Researcher: The target's only tyrosine sits on a helix in a site rich in histidines. The protein is a BolA family transcriptional regulator from Pseudomonadota, and the binder is a nanobody, numbered sequentially along its chain.

Target: MSTPVIADMRSALESALAPRSLEIIDDSARHVGHTGARGGGHFRVTLVAEAFRGRSQLERHRLVYAALAPLMSGAVHAVNIIARAPDESV

Starting nanobody: QVQLQESGGGLVQAGGSLRLSCAASGSIFSIYDMGWYRQAPGKEREFVAGINIFGITDYADSVKGRFTISRDNDTVYLQMNSLKPEDTAVYYCAAGPWYGSRDEEYYDYWGQGTQVTVSS

A model of the two together, with the target as the first chain:
């Protein structure tokens, strides 16, 4: 069952970037005993979007982070981003 | 292979200033959060300052108003003003792919450290 925060992240990313594919994995369990669990999670976000075509990795990461920023003060403590354009290998 | 190398440490009198630099080798630092940690003798390593890919900064309460973190491309800096004897420590540069966390577990890359000694 996805958590309410994953649904919020998905909604924010779909609204901002219209990704062709979007995977959000809750990675908090791999950090057993992690003190950063102040009610917030650690998520790996992988997405493919036309919006990334022709943009540098820095520009892409900034676009993703900006979409998620409202959630970063609460339920999302940390995020790792993989952002690819459709013409890039998986 | 990513490597971080600190420089700029040394001995300074209380009230003085030092500027630390951390040069990164490797292609990916532009998309990493970067930060500084320090470890005094007999203490655990502690967060000092961090800076994200937008240049937004964060500071430990003990250094706010005295220290300034900044970055360009593949180098991060720590300007340390109004130094106190309790700032004496080995200072470590850190970088990692996780955005938003002060937790040192989420920094994948660490420098060897540079000694800062503040005499009274």
């Amino acid at each position: 069952m996805s958590t309410p925060v994953i649904a919020d992240m998905r909604s924010a990313l779909e609204s901002a970037l219209a990704p062709r594919s979007l995977e959000i994995i809750d990675d908090s369990a791999r950090h057993v005993g992690h003190t950063g669990a102040r009610g917030g999670g650690h998520f790996r976000v992988t997405l493919v979007a036309e919006a990334f075509r022709g943009r540098s990795q820095l520009e892409r990461h900034r676009l993703v982070y900006a979409a998620l920023a409202p959630l970063m003060s609460g339920a999302v403590h940390a995020v790792n981003i993989i952002a690819r354009a459709p013409d890039e290998s998986v | 292979q990513v490597q971080l190398q600190e420089s700029g440490g040394g001995l300074v009198q209380a009230g003085g200033s030092l500027r630390l630099s951390c040069a990164a080798s490797g292609s990916i630092f532009s998309i990493y959060d970067m930060g500084w940690y320090r470890q005094a003798p007999g203490k655990e390593r502690e967060f000092v300052a961090g800076i994200n890919i937008f240049g937004i900064t964060d500071y430990a309460d003990s250094v706010k108003g005295r220290f300034t973190i900044s970055r360009d491309n593949d180098t991060v800096y720590l300007q340390m003003n109004s130094l106190k004897p309790e700032d004496t420590a080995v200072y470590y540069c850190a970088a990692g792919p996780w955005y938003g966390s002060r937790d040192e577990e989420y920094y994948d890359y660490w420098g060897q450290g540079t000694q800062v000694t503040v005499s009274s």

Modeller: Every structure and effect here is computed, with each variant judged on its predicted interface rather than by measurement. The baseline is the best design so far, and mutations are always in the nanobody.

Researcher: What comes of isoleucine 31 to leucine in CDR1, with tyrosine 99 to phenylalanine and glutamate 105 to aspartate in CDR3?

Modeller: The variant ranks lower, with no reliable placement on the target. In the baseline, Tyr99 lies against target His61, Tyr65, Val79 and Ile81, and Glu105 hydrogen-bonds to target His31. Losing a hydroxyl, shortening the acid or reshaping residue 31 could each be responsible.

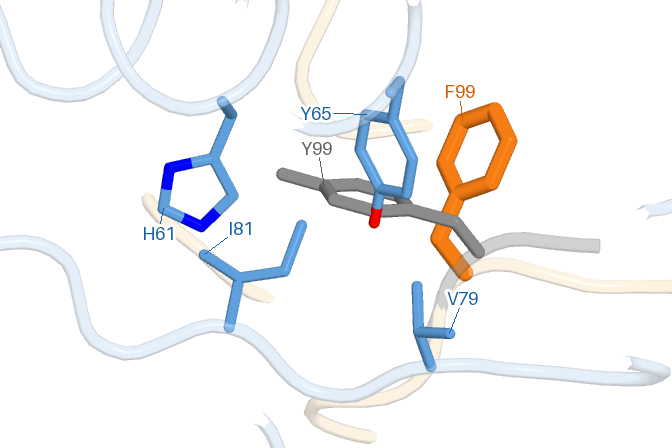
Tyrosine 99 to phenylalanine near target His61, Tyr65, Val79 and Ile81, with the old side chain gray, the new orange and target residues blue. Each close-up shows one of several predicted models, with close polar atoms joined by dashes; the text goes by what most predictions agree on, which may be fewer bonds.

Researcher: And phenylalanine 54 to tyrosine in CDR2, proline 97 to threonine and glycine 100 to aspartate?

Modeller: Predicted binding is weaker, and the pose is uncertain. Baseline Phe54 rests on target Arg62 and Tyr65, while Gly100 grazes target Met72 and His77. Added polar groups may fit poorly there.

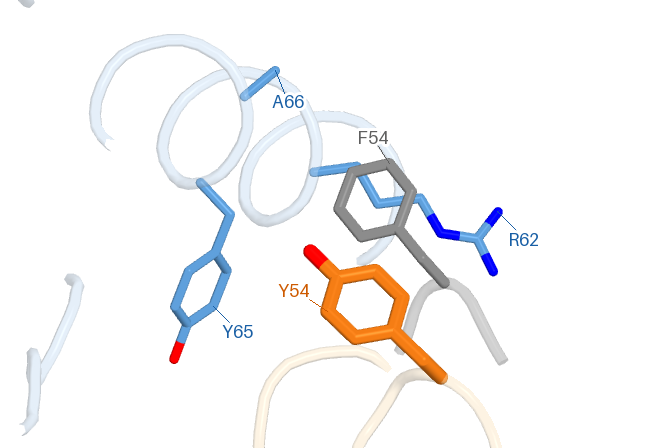
Phenylalanine 54 to tyrosine near target Arg62, Tyr65 and Ala66.

Researcher: What about isoleucine 31 to valine with proline 97 to alanine?

Modeller: This pair is predicted to impair binding, leaving no dependable pose. Valine offers less surface than Ile31, which touches target Gln57, Leu58 and His61, and alanine loosens a backbone that hydrogen-bonds to target Asn80.

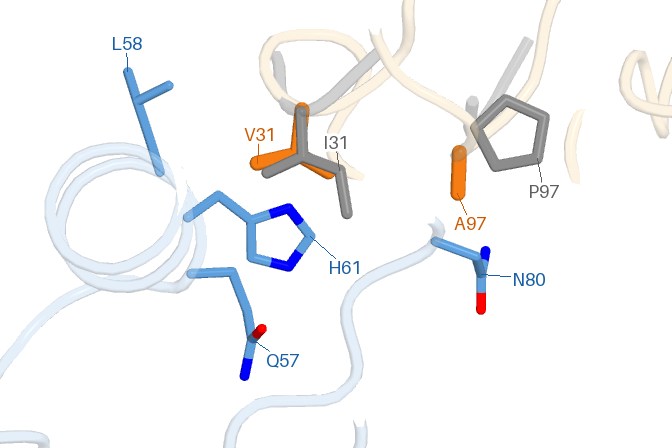
Isoleucine 31 to valine and proline 97 to alanine near target Gln57, Leu58, His61 and Asn80.

Researcher: Serine 30 to glutamine, proline 97 to leucine and glycine 100 to serine?

Modeller: That ranks lower. Baseline Ser30 only brushes target Leu58, and the other mutations could reshape CDR3, but the complex is too uncertain to show a cause.

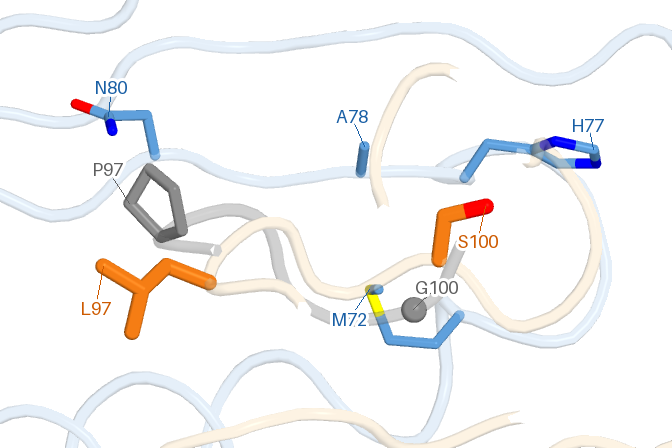
Proline 97 to leucine and glycine 100 to serine near target Met72, His77, Ala78 and Asn80.

Researcher: How does proline 97 to alanine do alone?

Modeller: It is expected to be a weaker binder, again without a settled pose. In this baseline, proline's rigid ring may help present the backbone to target Asn80.

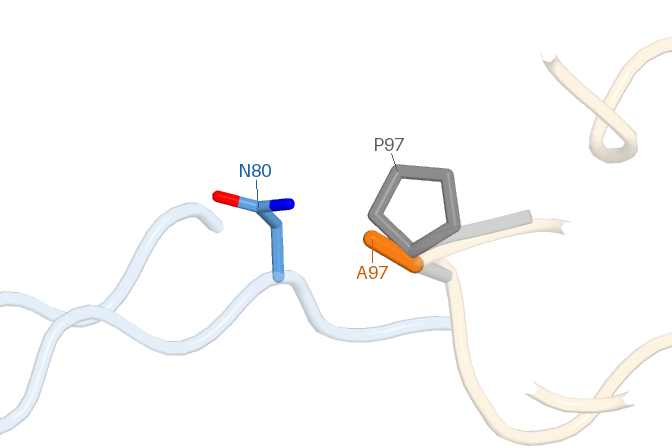
Proline 97 to alanine near target Asn80.

Researcher: And isoleucine 31 to arginine?

Modeller: Predicted binding is weaker, with no trustworthy docking. A long, charged side chain plausibly suits target Leu58 and its neighbours less well than compact isoleucine. The starting design remains the baseline.

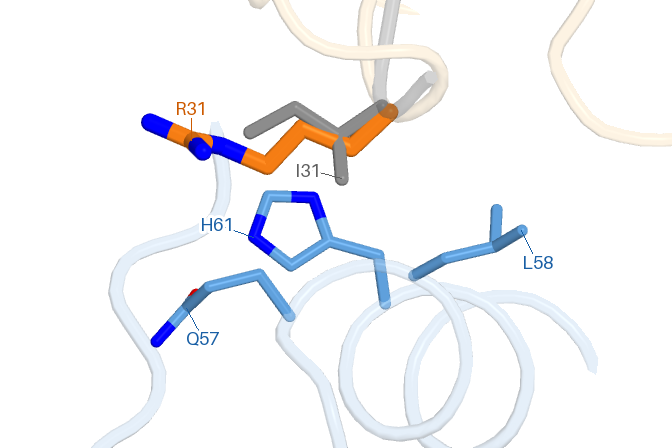
Isoleucine 31 to arginine near target Gln57, Leu58 and His61.

Researcher: What happens with aspartate 33 to glutamine, proline 97 to alanine and tyrosine 107 to tryptophan?

Modeller: This ranks far higher and becomes the baseline. Residues 33 and 107 make no steady target contact before or after, and Ala97 keeps the backbone bond to target Asn80. Elsewhere, Ile56 gains target Tyr65, Ser101 meets target His42, and Tyr106 hydrogen-bonds to target Asp27, while Ile53 leaves target His61 and Arg62. Since alanine alone ranks lower, one or both companion mutations seem necessary, perhaps to position the loops.

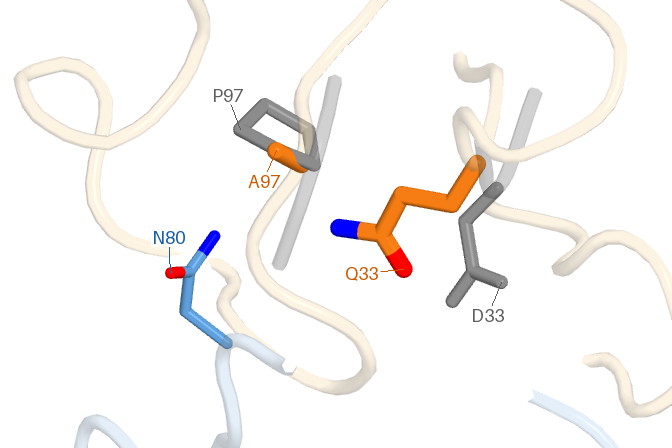
Proline 97 to alanine and aspartate 33 to glutamine, with target Asn80.

Researcher: Tryptophan 98 to phenylalanine, in CDR3?

Modeller: The mutation is predicted to impair binding. Trp98 spans target Asp27 and strand residues His42, Phe43, Arg44, Ala78, Val79 and Asn80. The smaller ring loses Phe43, and Tyr106 loses its bond to target Asp27, so this surface seems to favor the broad indole.

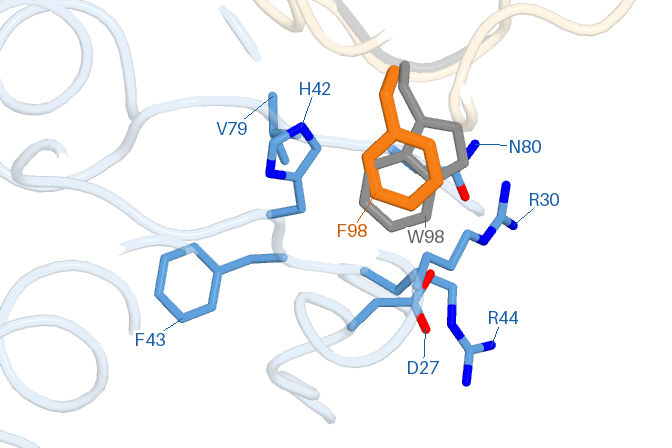
Tryptophan 98 to phenylalanine near target Asp27, His42, Phe43, Arg44, Val79 and Asn80.

Researcher: Isoleucine 53 to valine with serine 101 to alanine?

Modeller: Predicted binding is stronger, and both carry forward. Valine keeps contact with target Leu58. Alanine gives up serine's hydrogen bond to target His42, yet Phe54 now reaches target Leu58 and Asp103 rests against target His31. Smaller side chains may let their neighbours settle closer, though neither mutation is isolated.

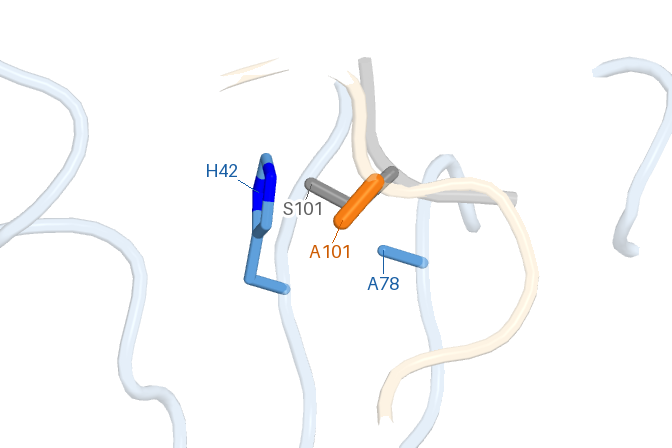
Serine 101 to alanine near target His42 and Ala78.

Researcher: What about valine 53 to isoleucine, alanine 97 to glycine and alanine 101 to serine?

Modeller: That ranks far lower. Ser101 regains its bond to target His42 and Gly97 retains the one to target Asn80, but Ile31 and Phe54 lose target Leu58, and Asp103 loses a hydrogen bond to target His31. This undoes the previous gain, and glycine's flexibility may add to the cost.

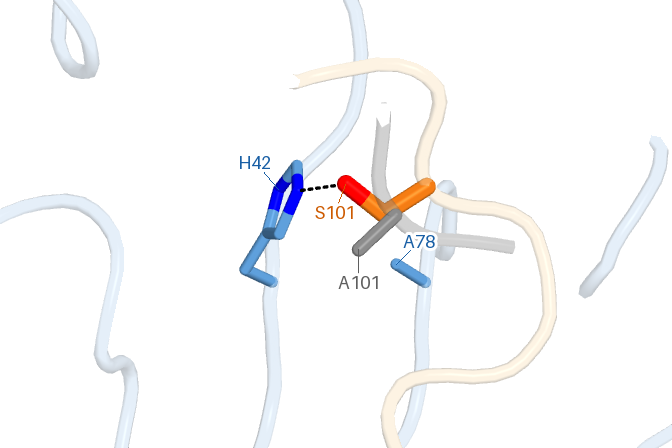
Alanine 101 to serine near target His42 and Ala78.

Researcher: Serine 30 to tryptophan with isoleucine 31 to asparagine?

Modeller: It is expected to be a much weaker binder. Trp30 covers target Gln57, Leu58 and His61, as Ile31 does in the baseline, while Asn31 keeps only His61. In CDR3, Asp103 loses target His31 and Tyr106 loses target Arg30, suggesting that the new CDR1 fit disturbs the other side of the interface.

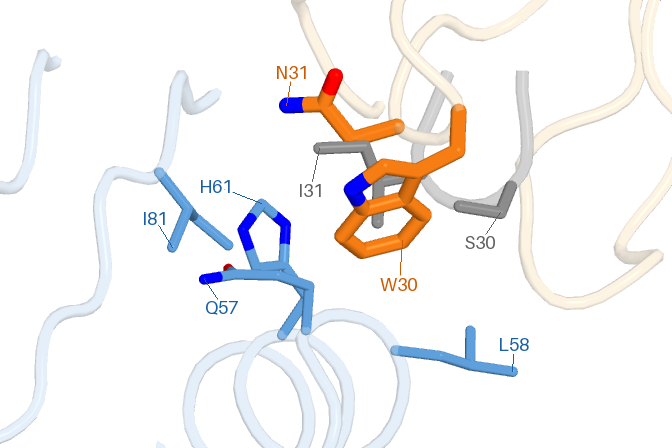
Isoleucine 31 to asparagine and serine 30 to tryptophan near target Gln57, Leu58 and His61.

Researcher: And valine 53 to tryptophan, tryptophan 98 to isoleucine and alanine 101 to isoleucine?

Modeller: Predicted binding is far weaker, and no clear pose emerges. The broad ring leaves the target's strands, while bulk arrives beside target Leu58 and His42. Any of these could spoil the fit.

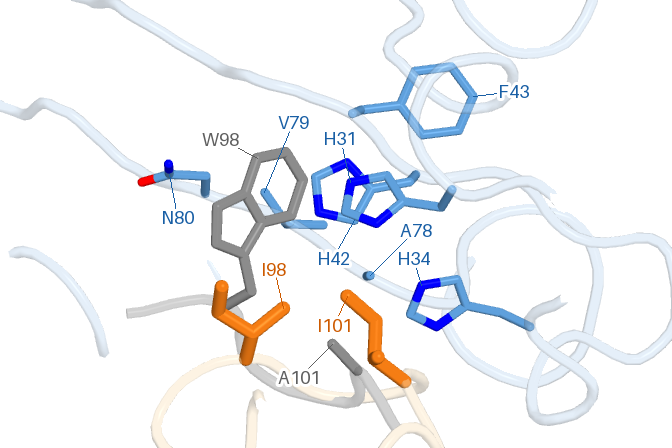
Tryptophan 98 to isoleucine and alanine 101 to isoleucine near target His42, Phe43, Ala78, Val79 and Asn80.

Researcher: Threonine 57 to proline, in CDR2?

Modeller: It ranks about level, so the baseline stays. Neither side chain steadily touches the target. Asn52 gains a hydrogen bond to target Tyr65 while Phe54 loses target Leu58, which may amount to an even trade.

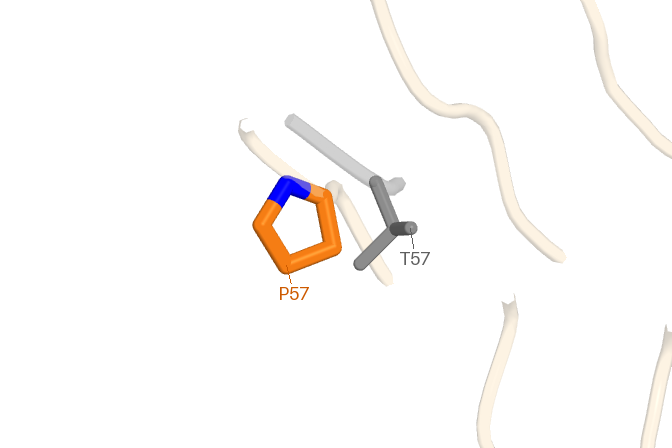
Threonine 57 to proline, with no target residue close enough to draw.

Researcher: Isoleucine 56 to asparagine, glutamate 105 to valine and tyrosine 106 to histidine?

Modeller: Together they are predicted to impair binding severely. Asn56 hardly reaches target Tyr65, and Val105 loses target Arg30. His106 keeps target His42 but lacks tyrosine's hydrogen bonds to target Asp27 and its contact with Arg30. Asp103 also loses target His31. The shorter side chains apparently loosen both edges of the interface.

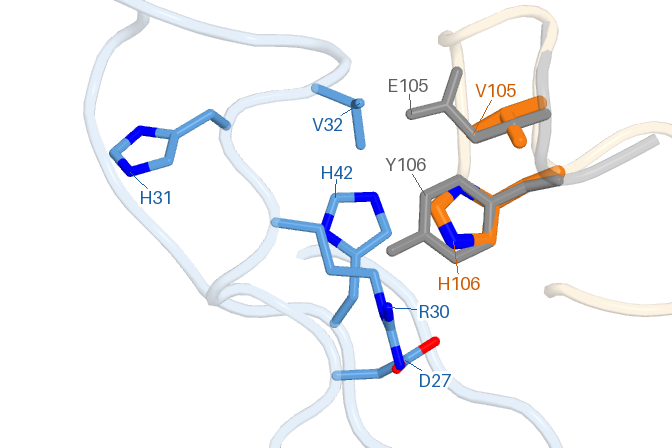
Tyrosine 106 to histidine and glutamate 105 to valine near target Asp27, Arg30, His31 and His42.

Researcher: Phenylalanine 29 to serine, in CDR1?

Modeller: This ranks higher and becomes the baseline. Residue 29 has no steady target contact in either form, so the effect is probably indirect, through loop shape. Ile31 leaves target Gln57, Leu58 and His61, while Tyr32 and Tyr99 gain contact with that histidine and Asp103 hydrogen-bonds to target His42.

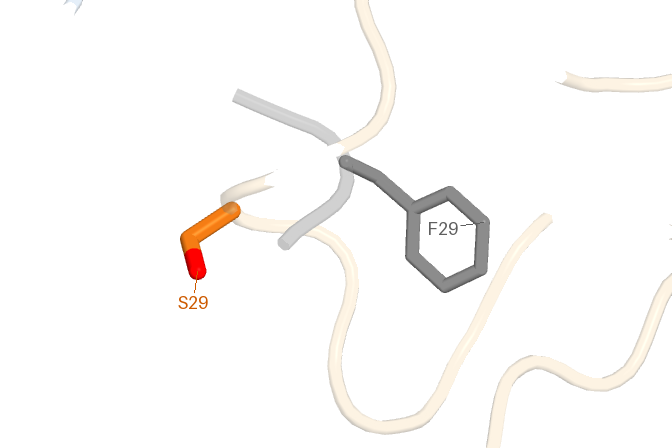
Phenylalanine 29 to serine, with no target residue near enough to show.

Researcher: Tyrosine 99 to methionine with arginine 102 to aspartate?

Modeller: Predicted binding is much weaker, with the placement unresolved. Baseline Arg102 lies near target Arg38, so an acid might relieve repulsion. But methionine lacks Tyr99's ring and its hydrogen bond to target His61, which may matter more. The two effects cannot be separated.

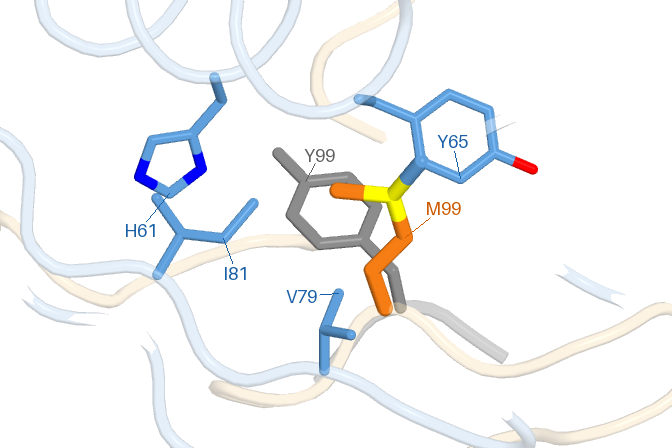
Tyrosine 99 to methionine near target His61, Tyr65, Val79 and Ile81.

Researcher: And tyrosine 99 to threonine with tyrosine 106 to asparagine?

Modeller: The variant ranks far lower and has no credible pose. Both replacements can hydrogen-bond, but probably lack the reach and flat surface that the tyrosines offer target His61 and Tyr65 on one side, and Asp27 and His31 on the other.

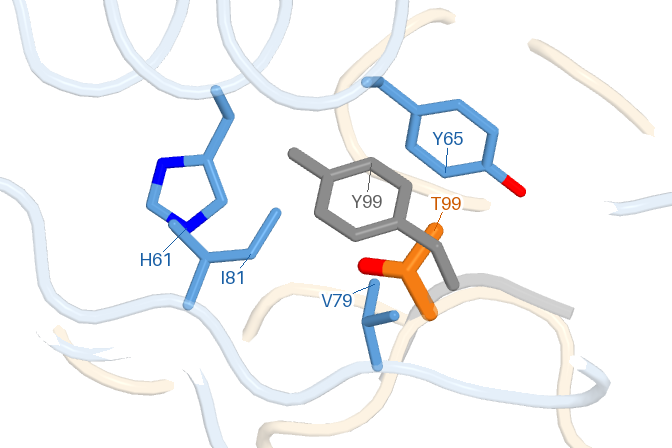
Tyrosine 99 to threonine near target His61, Tyr65, Val79 and Ile81.

Researcher: Which design is best overall?

Modeller: The one carrying Ser29, Gln33, Val53, Ala97, Ala101 and Trp107. It ranks far higher than the start, and its interface is predicted with confidence.

Final nanobody: QVQLQESGGGLVQAGGSLRLSCAASGSISSIYQMGWYRQAPGKEREFVAGINVFGITDYADSVKGRFTISRDNDTVYLQMNSLKPEDTAVYYCAAGAWYGARDEEYWDYWGQGTQVTVSS

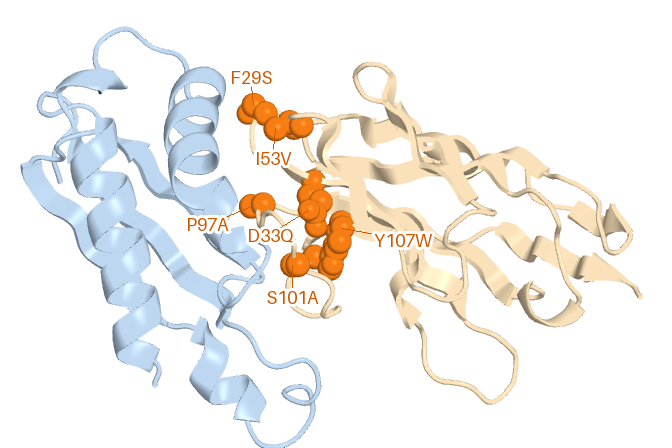
The final complex, with the target pale blue, the nanobody pale orange and side chains that differ from the start as orange spheres.

Researcher: What does this target want from a binder?

Modeller: The predictions favor large aromatics in CDR3. Trp98 covers the target's strands. Tyr99 fits against target His61, Tyr65 and Ile81 and pairs its backbone with target Val79. Tyr106 hydrogen-bonds to target Asp27 and His31, with Asp103 bonding to target His42 nearby. In CDR2, hydrophobic Val53, Phe54 and Ile56 cover the target helix from Leu58 to Tyr65.

They disfavor shrinking Trp98. Replacing Tyr99 or Tyr106, or adding bulk at 53 and 101, also looks unfavorable, though that evidence comes from combined mutations. Nanobody positions outside the interface deserve attention too: serine is favored at 29, and alanine at 97 is favored only in combination, here with Gln33 and Trp107.